Our target is a bacterial PIN domain-containing protein, or possibly one domain of it. Its site is a patch of strand, helix and loop, where nonpolar side chains and exposed backbone lie among positive charges.

Here is the target sequence: MSGRYLLDTNAIINLLKDENASFKFKDKKGVYFVSIITEMELLSFKDITKQDKIKIKKFLPKSCIININKAIKDKTIELRKKKSIKLPDAVICATAMVKNLTLVSDDERLSKIKGLNIVALSDFVD

And here is the 66-residue starting minibinder: MKKKLTKKGKEIRKEFDKIYDKLKKKKGKDGVSLKELMKSMDKYVDQVDDDERMDILEEVAEEFFN

Predicted starting complex, target first:
């Protein structure tokens, strides 16, 4: 059974640091997605170069980007009421929960959120 | 239970067969990547909602990369 994954912003940054792009997904049938908030964070870095933008866009086809709909918005608000969690993280967690995705993140604070399926980056790639 | 694809979604799903075959001819079976197929979906993203797009990509990944 193929997995459906949501990568957080730091996971993408770490994958992009691999100059040879030599990583392989442990789940060979896995499909990956990102929140639109992650695209915003990556493309809004201070001092981002044109070459950085090209690299990011090549790694993030439009088809992998999940928009914030009403259900994700409502879940984000719910998480923020219950947890001391920054807004971008709340959007990412809400997206994973609403769309039944496994979140790929090394942020241990997010692993405490009940109902969130989460794996470390080292469990996602070889 | 997976949702049934819309008429437009079925048309797009069939286009993936054509795209995969074209890439396979150019690069060989082992040279075709999921990322490249996902990028080819970019021209269709506005024709289906996020849920249907996710279902199509999952189906493509299961069929062509097992």
């Amino acid at each position: 059974m193929s997995g459906r994954y949501l990568l957080d912003t730091n996971a993408i940054i770490n994958l992009l640091k691999d100059e040879n792009a030599s990583f392989k997904f442990k789940d060979k049938k896995g499909v990956y997605f990102v929140s639109i908030i992650t695209e915003m964070e990556l493309l809004s870095f201070k001092d981002i170069t044109k070459q950085d933008k090209i690299k990011i866009k090549k790694f993030l086809p439009k088809s992998c980007i999940i928009n914030i709909n009403k259900a994700i918005k409502d879940k984000t608000i719910e998480l923020r009421k219950k947890k001391s969690i920054k807004l971008p993280d709340a959007v990412i967690c809400a997206t994973a929960m609403v769309k039944n995705l496994t979140l790929v993140s090394d942020d241990e604070r997010l692993s405490k959120i009940k109902g969130l399926n989460i794996v470390a980056l080292s469990d996602f790639v070889d | 239970m997976k949702k049934k694809l819309t008429k437009k979604g079925k048309e797009i799903r069939k286009e993936f067969d054509k795209i995969y075959d074209k890439l396979k001819k150019k690069k060989g079976k082992d040279g075709v990547s999921l990322k490249e197929l996902m990028k080819s979906m970019d021209k269709y993203v506005d024709q289906v909602d996020d849920d249907e797009r996710m279902d199509i990509l999952e189906e493509v990944a299961e069929e062509f990369f097992n």

Every structure and effect on binding here came from computation, not experiment.

At the start, the binder's second helix lay along target residues Pro61 to Cys64. Its third helix covered the target's Phe33 and Ile66 and formed salt bridges to the target's Arg4 and Lys99. Each trial mutated the best binder so far, the current lead.

The first trial paired M38Y with L57W, and predicted affinity declined. The binder's Met38 had rested on the target's Pro61 and Cys64, and its Leu57 on the target's Phe33 and Ser63. The variant could not be placed reliably; perhaps the rings were too bulky.

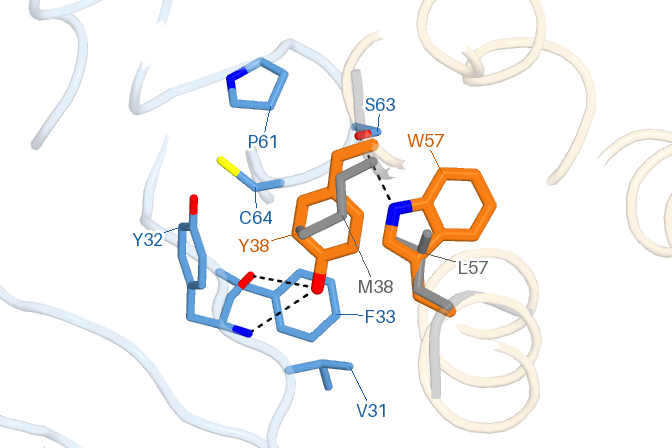
M38Y and L57W, with old side chains gray, new ones orange, and target residues, including Phe33, Pro61 and Cys64, blue. The close-ups each come from a single predicted structure, whose polar contacts are dashed; the text goes by what most predictions agree on, which may be fewer bonds.

Next, with E58N, predicted affinity fell sharply. Glu58, on the binder's third helix, had lain against the target's Arg4 and formed a salt bridge with it. Asparagine is shorter and neutral, but with no dependable pose to inspect, we cannot simply blame the lost charge.

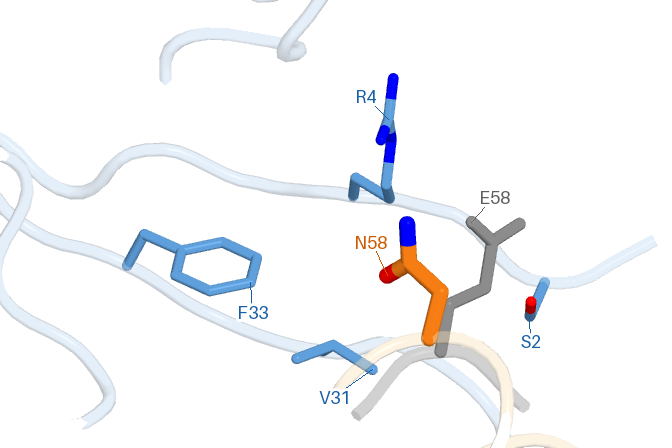
E58N laid onto the earlier pose, near target Ser2, Arg4 and Phe33.

The variant carrying M54I and N66S looked like a far better binder in the model, and became the current lead. The binder's Ile54 kept methionine's contacts with target Phe33, Ile66 and Lys99, while trading Leu101 for Arg4. At the binder's tip, Ser66 only grazed the target's Lys29, where asparagine had packed. A stiffer, branched side chain may suit the nonpolar patch, although neither mutation was tested alone.

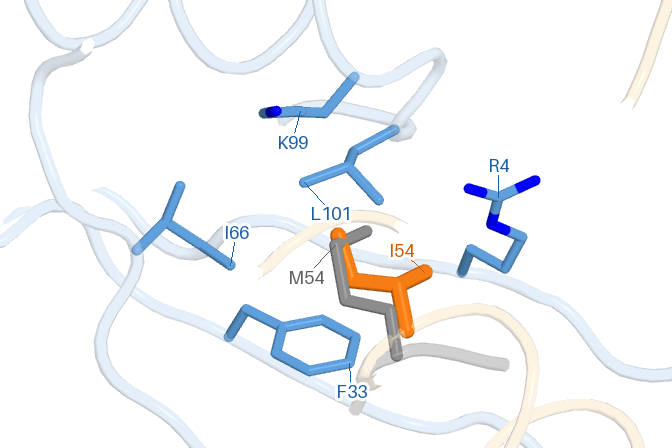
M54I among target Arg4, Phe33, Ile66, Lys99 and Leu101.

Then came I54M with A61P, and the computed verdict was a large loss. No convincing pose emerged. Besides undoing the isoleucine, this put proline into the binder's third helix, where Ala61 had hardly met the target. Proline lacks the backbone hydrogen that a helix uses for bonding, so it may have distorted the fold.

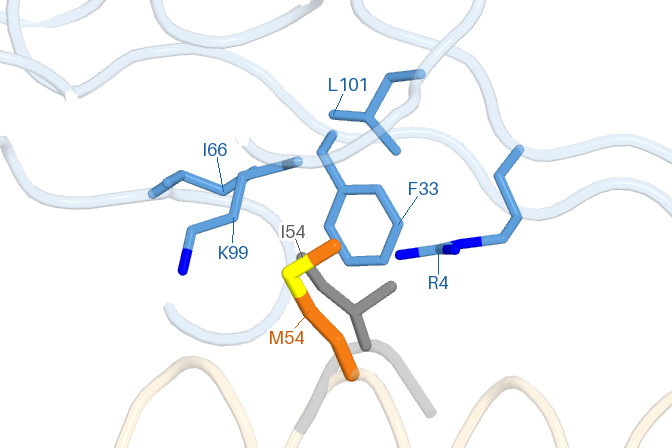
I54M beside target Phe33, Ile66 and Lys99.

The model said L34V strengthened the interface, so it was carried forward. On the binder's second helix, Val34 still met the target's Lys29 and Val31 but left Gly30. The binder's Met38 gained packing against target Phe33 and Cys64, while its Lys39 eased off target Pro61. The shorter side chain may have let the helix settle differently.

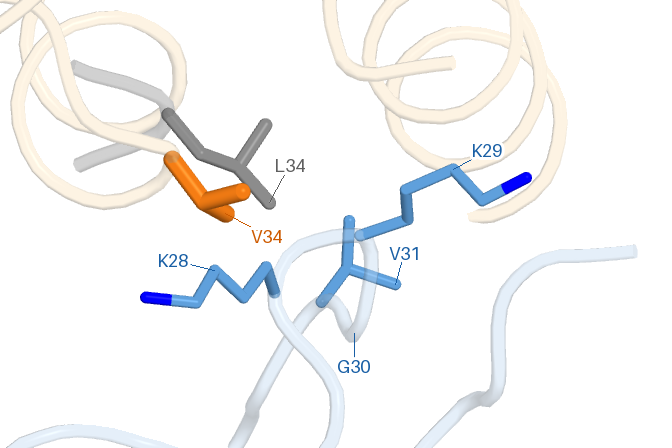
L34V against target residues Lys28 to Val31.

With K39N, D55W, E58Y and F65Y, the binder was expected to bind far less tightly. Its Asp55 and Glu58 had both paired with the target's Arg4. Now it sat differently, with Trp55 and Tyr58 on target Leu87, Tyr65 on target Ile36 and Met40 instead of Lys29, and Asn39 without a lasting partner. Replacing both acids with rings may have undermined the original pose.

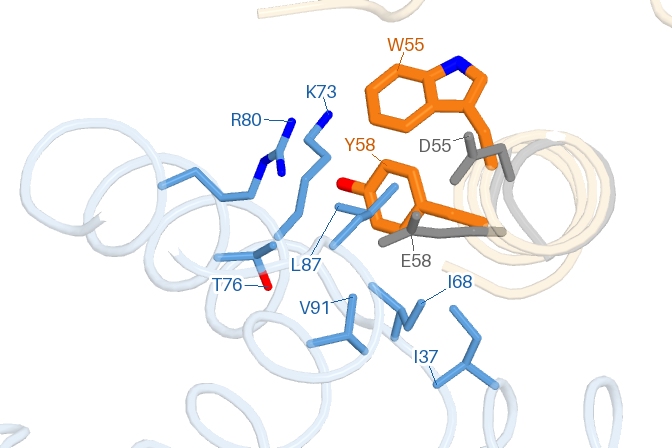
E58Y and D55W near target Ile68, Leu87 and Val91, with the old binder laid onto the new pose.

For M38R, D42R, D51E and D55A, the prediction was a steep decline from the current lead. The binder's Met38 had nestled against target Val31, Tyr32, Phe33 and Cys64, its Asp42 had hydrogen-bonded to target Lys62 and Ser63, and its Asp51 and Asp55 had made salt bridges. The new placement was uncertain, but added positive charge plausibly suited this basic site poorly.

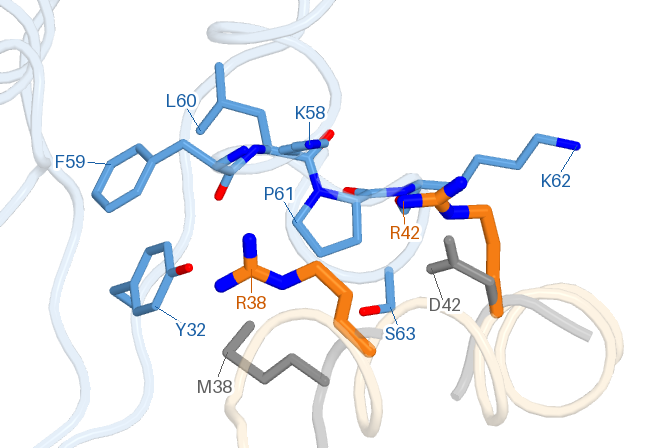
M38R and D42R laid onto the earlier pose, near target Tyr32, Pro61, Lys62 and Ser63.

With M41A and A61K, computed affinity dropped a long way. The binder's Ala41 scarcely reached target Ser63, which methionine had covered. Its Lys61 gained packing on target Ser2, Lys29 and Val31, but its Glu58 and Glu62 lost hydrogen bonds to the target's N-terminus. New contacts, it seems, need not repay lost ones.

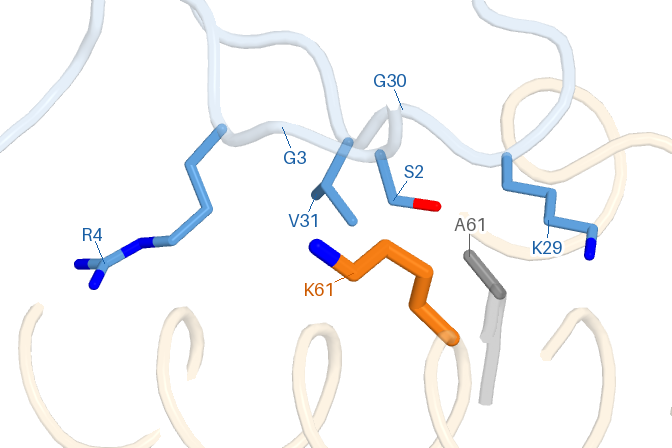
A61K beside target Ser2, Lys29 and Val31.

The F65E variant looked, by prediction, like a worse binder. Phe65, late in the binder's third helix, had leaned on the target's Lys29, whereas glutamate found no stable contact. Lysine offers a hydrocarbon stem as well as a charge, and the ring may have been using that stem.

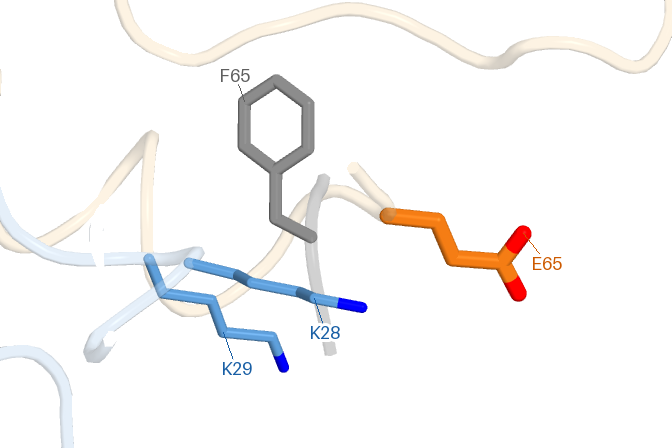
F65E near target Lys28 and Lys29.

On R53I with L57R, the model's verdict was a heavy loss. The binder's Arg53 had hydrogen-bonded to the backbone of target Ser63 and Ile65, and its Leu57 had covered target Phe33. The variant had no trustworthy pose. Isoleucine's side chain cannot donate hydrogen bonds, and arginine brings charge to a nonpolar contact, so either could have hurt.

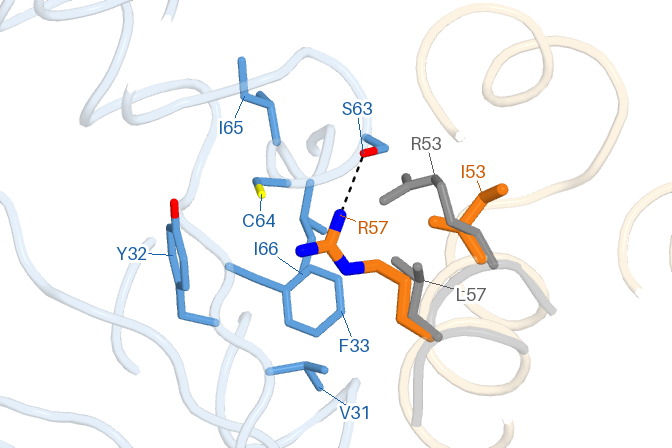
L57R and R53I around target Phe33, Ser63 and Ile65.

The model said K35Y with D42G left the interface about as strong, and the current lead stayed. The binder's Gly42 gave up aspartate's hydrogen bonds to target Lys62 and Ser63. Its Tyr35, replacing a loosely engaged lysine, packed against target Phe23, Lys58 and Pro61 and bonded to the Lys58 backbone. A gain may have cancelled a loss.

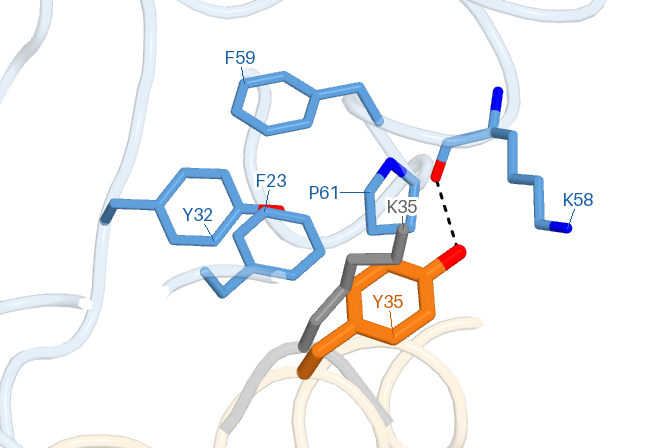
K35Y among target Phe23, Lys58 and Pro61.

With R53K, the binder was expected to bind about as tightly, so again the current lead stood. Lysine preserved arginine's hydrogen bonds to the backbone of target Ser63 and Ile65, suggesting that either long, flexible donor could serve.

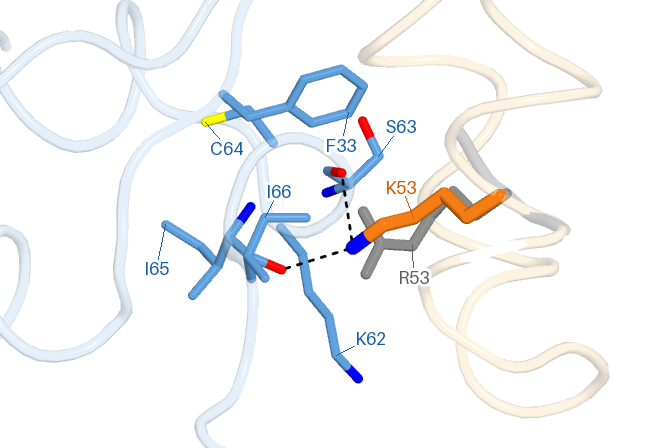
R53K beside target Ser63, Cys64 and Ile65.

For K35S, R53H, I54V and E58R, predicted affinity showed a large decline. The binder's His53 kept those backbone bonds, and its Ser35 had no steady partner. Its smaller Val54 lost touch with target Arg4, however, and its Arg58 set a positive charge beside that same arginine, where a salt bridge had been. Repulsion is a reasonable suspect, though it was not isolated.

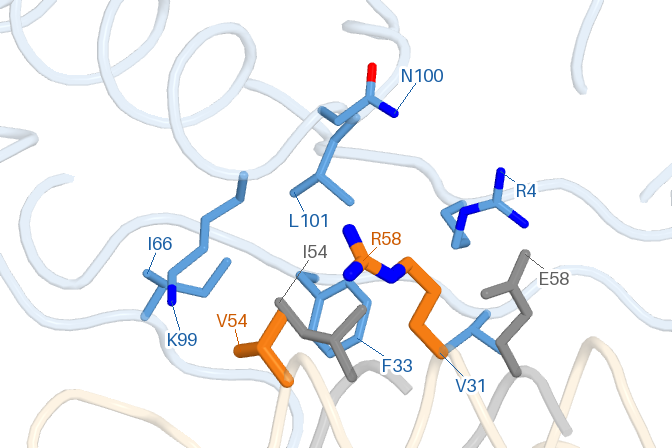
I54V and E58R near target Arg4, Phe33, Ile66 and Lys99.

With V34Q, M38W, D42Y and D50S, modelled affinity fell steeply. The binder's Val34 and Met38 had supplied packing around target Val31, while its Asp42 and Asp50 had bonded to the target's backbone, the latter at Asn67. Crowding and lost hydrogen bonds were both possible, but the pose was too uncertain to tell.

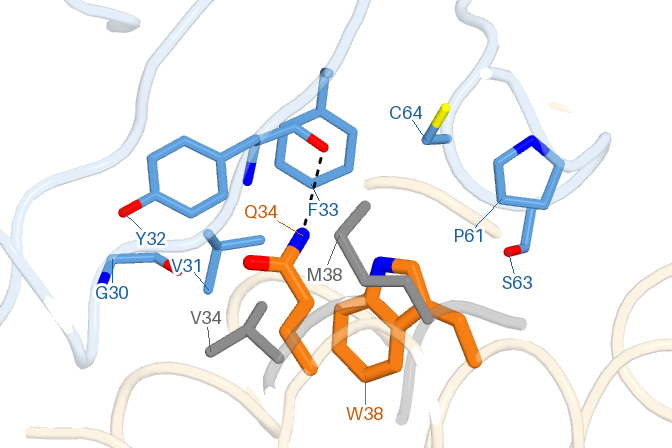
M38W and V34Q near target Val31, Tyr32, Phe33 and Cys64.

The variant with E36D, M38I, R53K and E58T looked like a better binder in the prediction, and became the current lead. The binder's Ile38 packed against target Tyr32, Ser63 and Cys64, leaving Val31 and Phe33, and its Met41 and Asp42 gained backbone hydrogen bonds to target Ser63. Its Lys53 kept arginine's contacts, and position 36 remained off the interface. Notice that the binder's Thr58 still packed on target Arg4 without a salt bridge, so that bridge was dispensable here. A closer fit of the second helix may have helped, but no single mutation can take the credit.

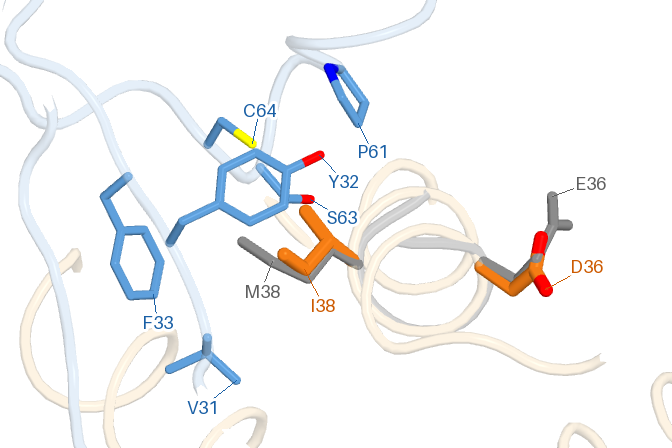
M38I and E36D, with target Tyr32, Ser63 and Cys64.

D42G was then tried alone, and the computed verdict was a large loss. The binder's Asp42 had packed on target Pro61 and Lys62 and hydrogen-bonded to Lys62 and Ser63; glycine merely brushed Ser63. This supports the idea that the binder's Tyr35 had compensated earlier, although the surrounding design had also changed.

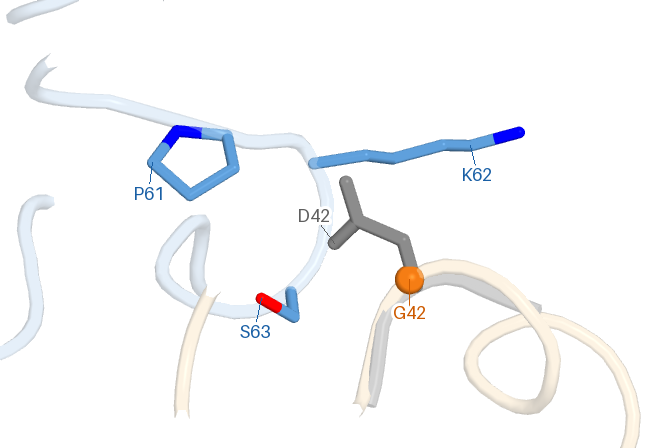
D42G facing target Pro61, Lys62 and Ser63.

The model said K53Y, I54M, E62D and S66N greatly weakened the interface. In the current lead, Lys53 bonded to the target's backbone, Ile54 covered the patch around target Phe33, and Glu62 formed a salt bridge with target Lys29, which the binder's Ser66 only skimmed. Without a reliable new pose, the contacts cannot tell us which change mattered.

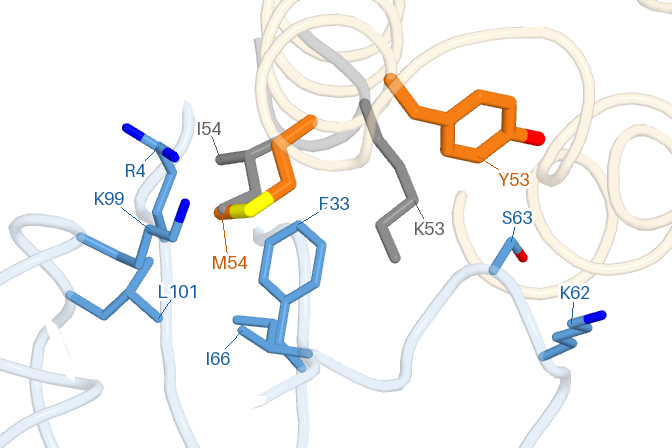
I54M and K53Y near target Phe33, Ser63, Ile66 and Lys99.

With D50S, L57A, T58A and E62M, binding was expected to be much weaker. The original binder residues had engaged the target's Asn67, Phe33, Arg4 and Lys29, respectively. The variant found no clear placement, perhaps because the third helix lost packing and polar contacts together.

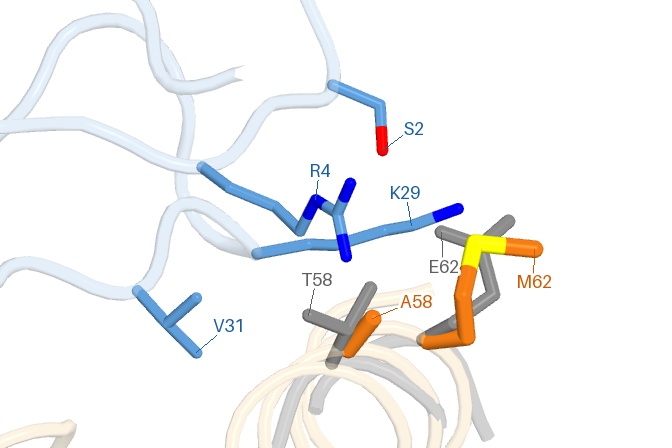
E62M and T58A laid onto the earlier pose, near target Arg4 and Lys29.

For K53W, the prediction was a sharp decline from the current lead. The binder's Trp53 kept the hydrogen bond to target Ser63 but lost the one to Ile65. Its Val34 also lost packing on target Val31, and its Ile38 on target Tyr32 and Ser63, as though the large ring had nudged the second helix away.

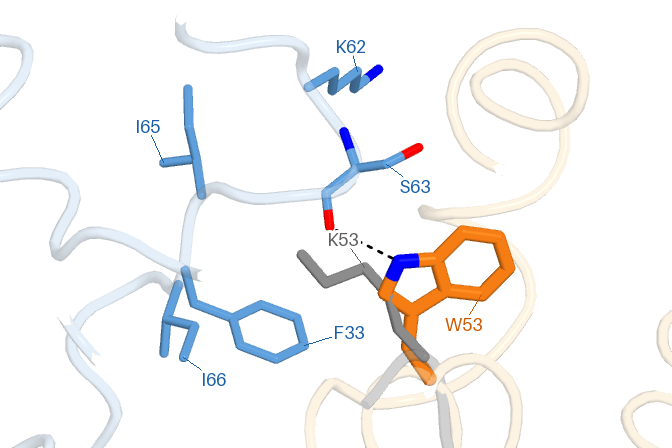
K53W beside target Phe33, Ser63 and Ile65.

The best design overall therefore came from trial fifteen. It carried L34V, E36D, M38I, R53K, M54I, E58T and N66S, had a confidently modelled interface, and was predicted to bind far better than the start.

Here is its sequence: MKKKLTKKGKEIRKEFDKIYDKLKKKKGKDGVSVKDLIKSMDKYVDQVDDDEKIDILTEVAEEFFS

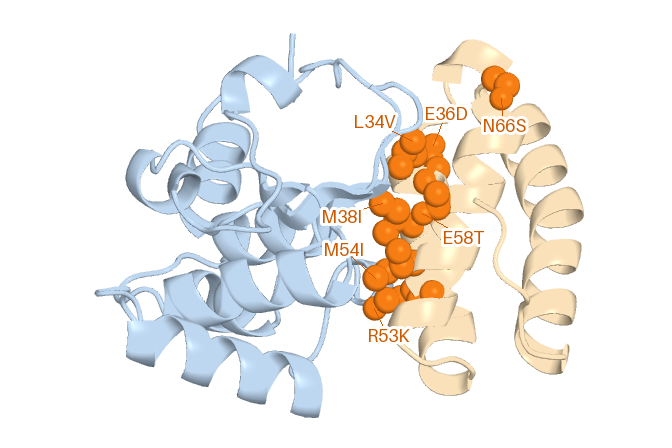
The final complex, with the target pale blue, the binder pale orange, and side chains that differ from the start as orange spheres.

So what does this target want? On the binder's second helix, the predictions favored compact nonpolar side chains, valine at 34 and isoleucine at 38, and an aspartate at 42 to hydrogen-bond with target Lys62 and Ser63. On the third helix, they favored lysine or arginine at 53 to reach the target's backbone, with isoleucine at 54 and leucine at 57 over target Phe33. The evidence for 38, 54 and 57 came only from combined mutations.

Around that center, the favored design kept acids at binder positions 50, 51, 55 and 62, facing the target's Asn67 backbone, Lys99, Arg4 and Lys29. Binder position 58 accommodated glutamate or, alongside other changes, threonine, and 65 did better with phenylalanine than glutamate. The predictions argued against tryptophan at 53, asparagine at 58 and an uncompensated glycine at 42. More tentatively, they discouraged large rings at 38, proline within the third helix, and new positive charges facing the target's own.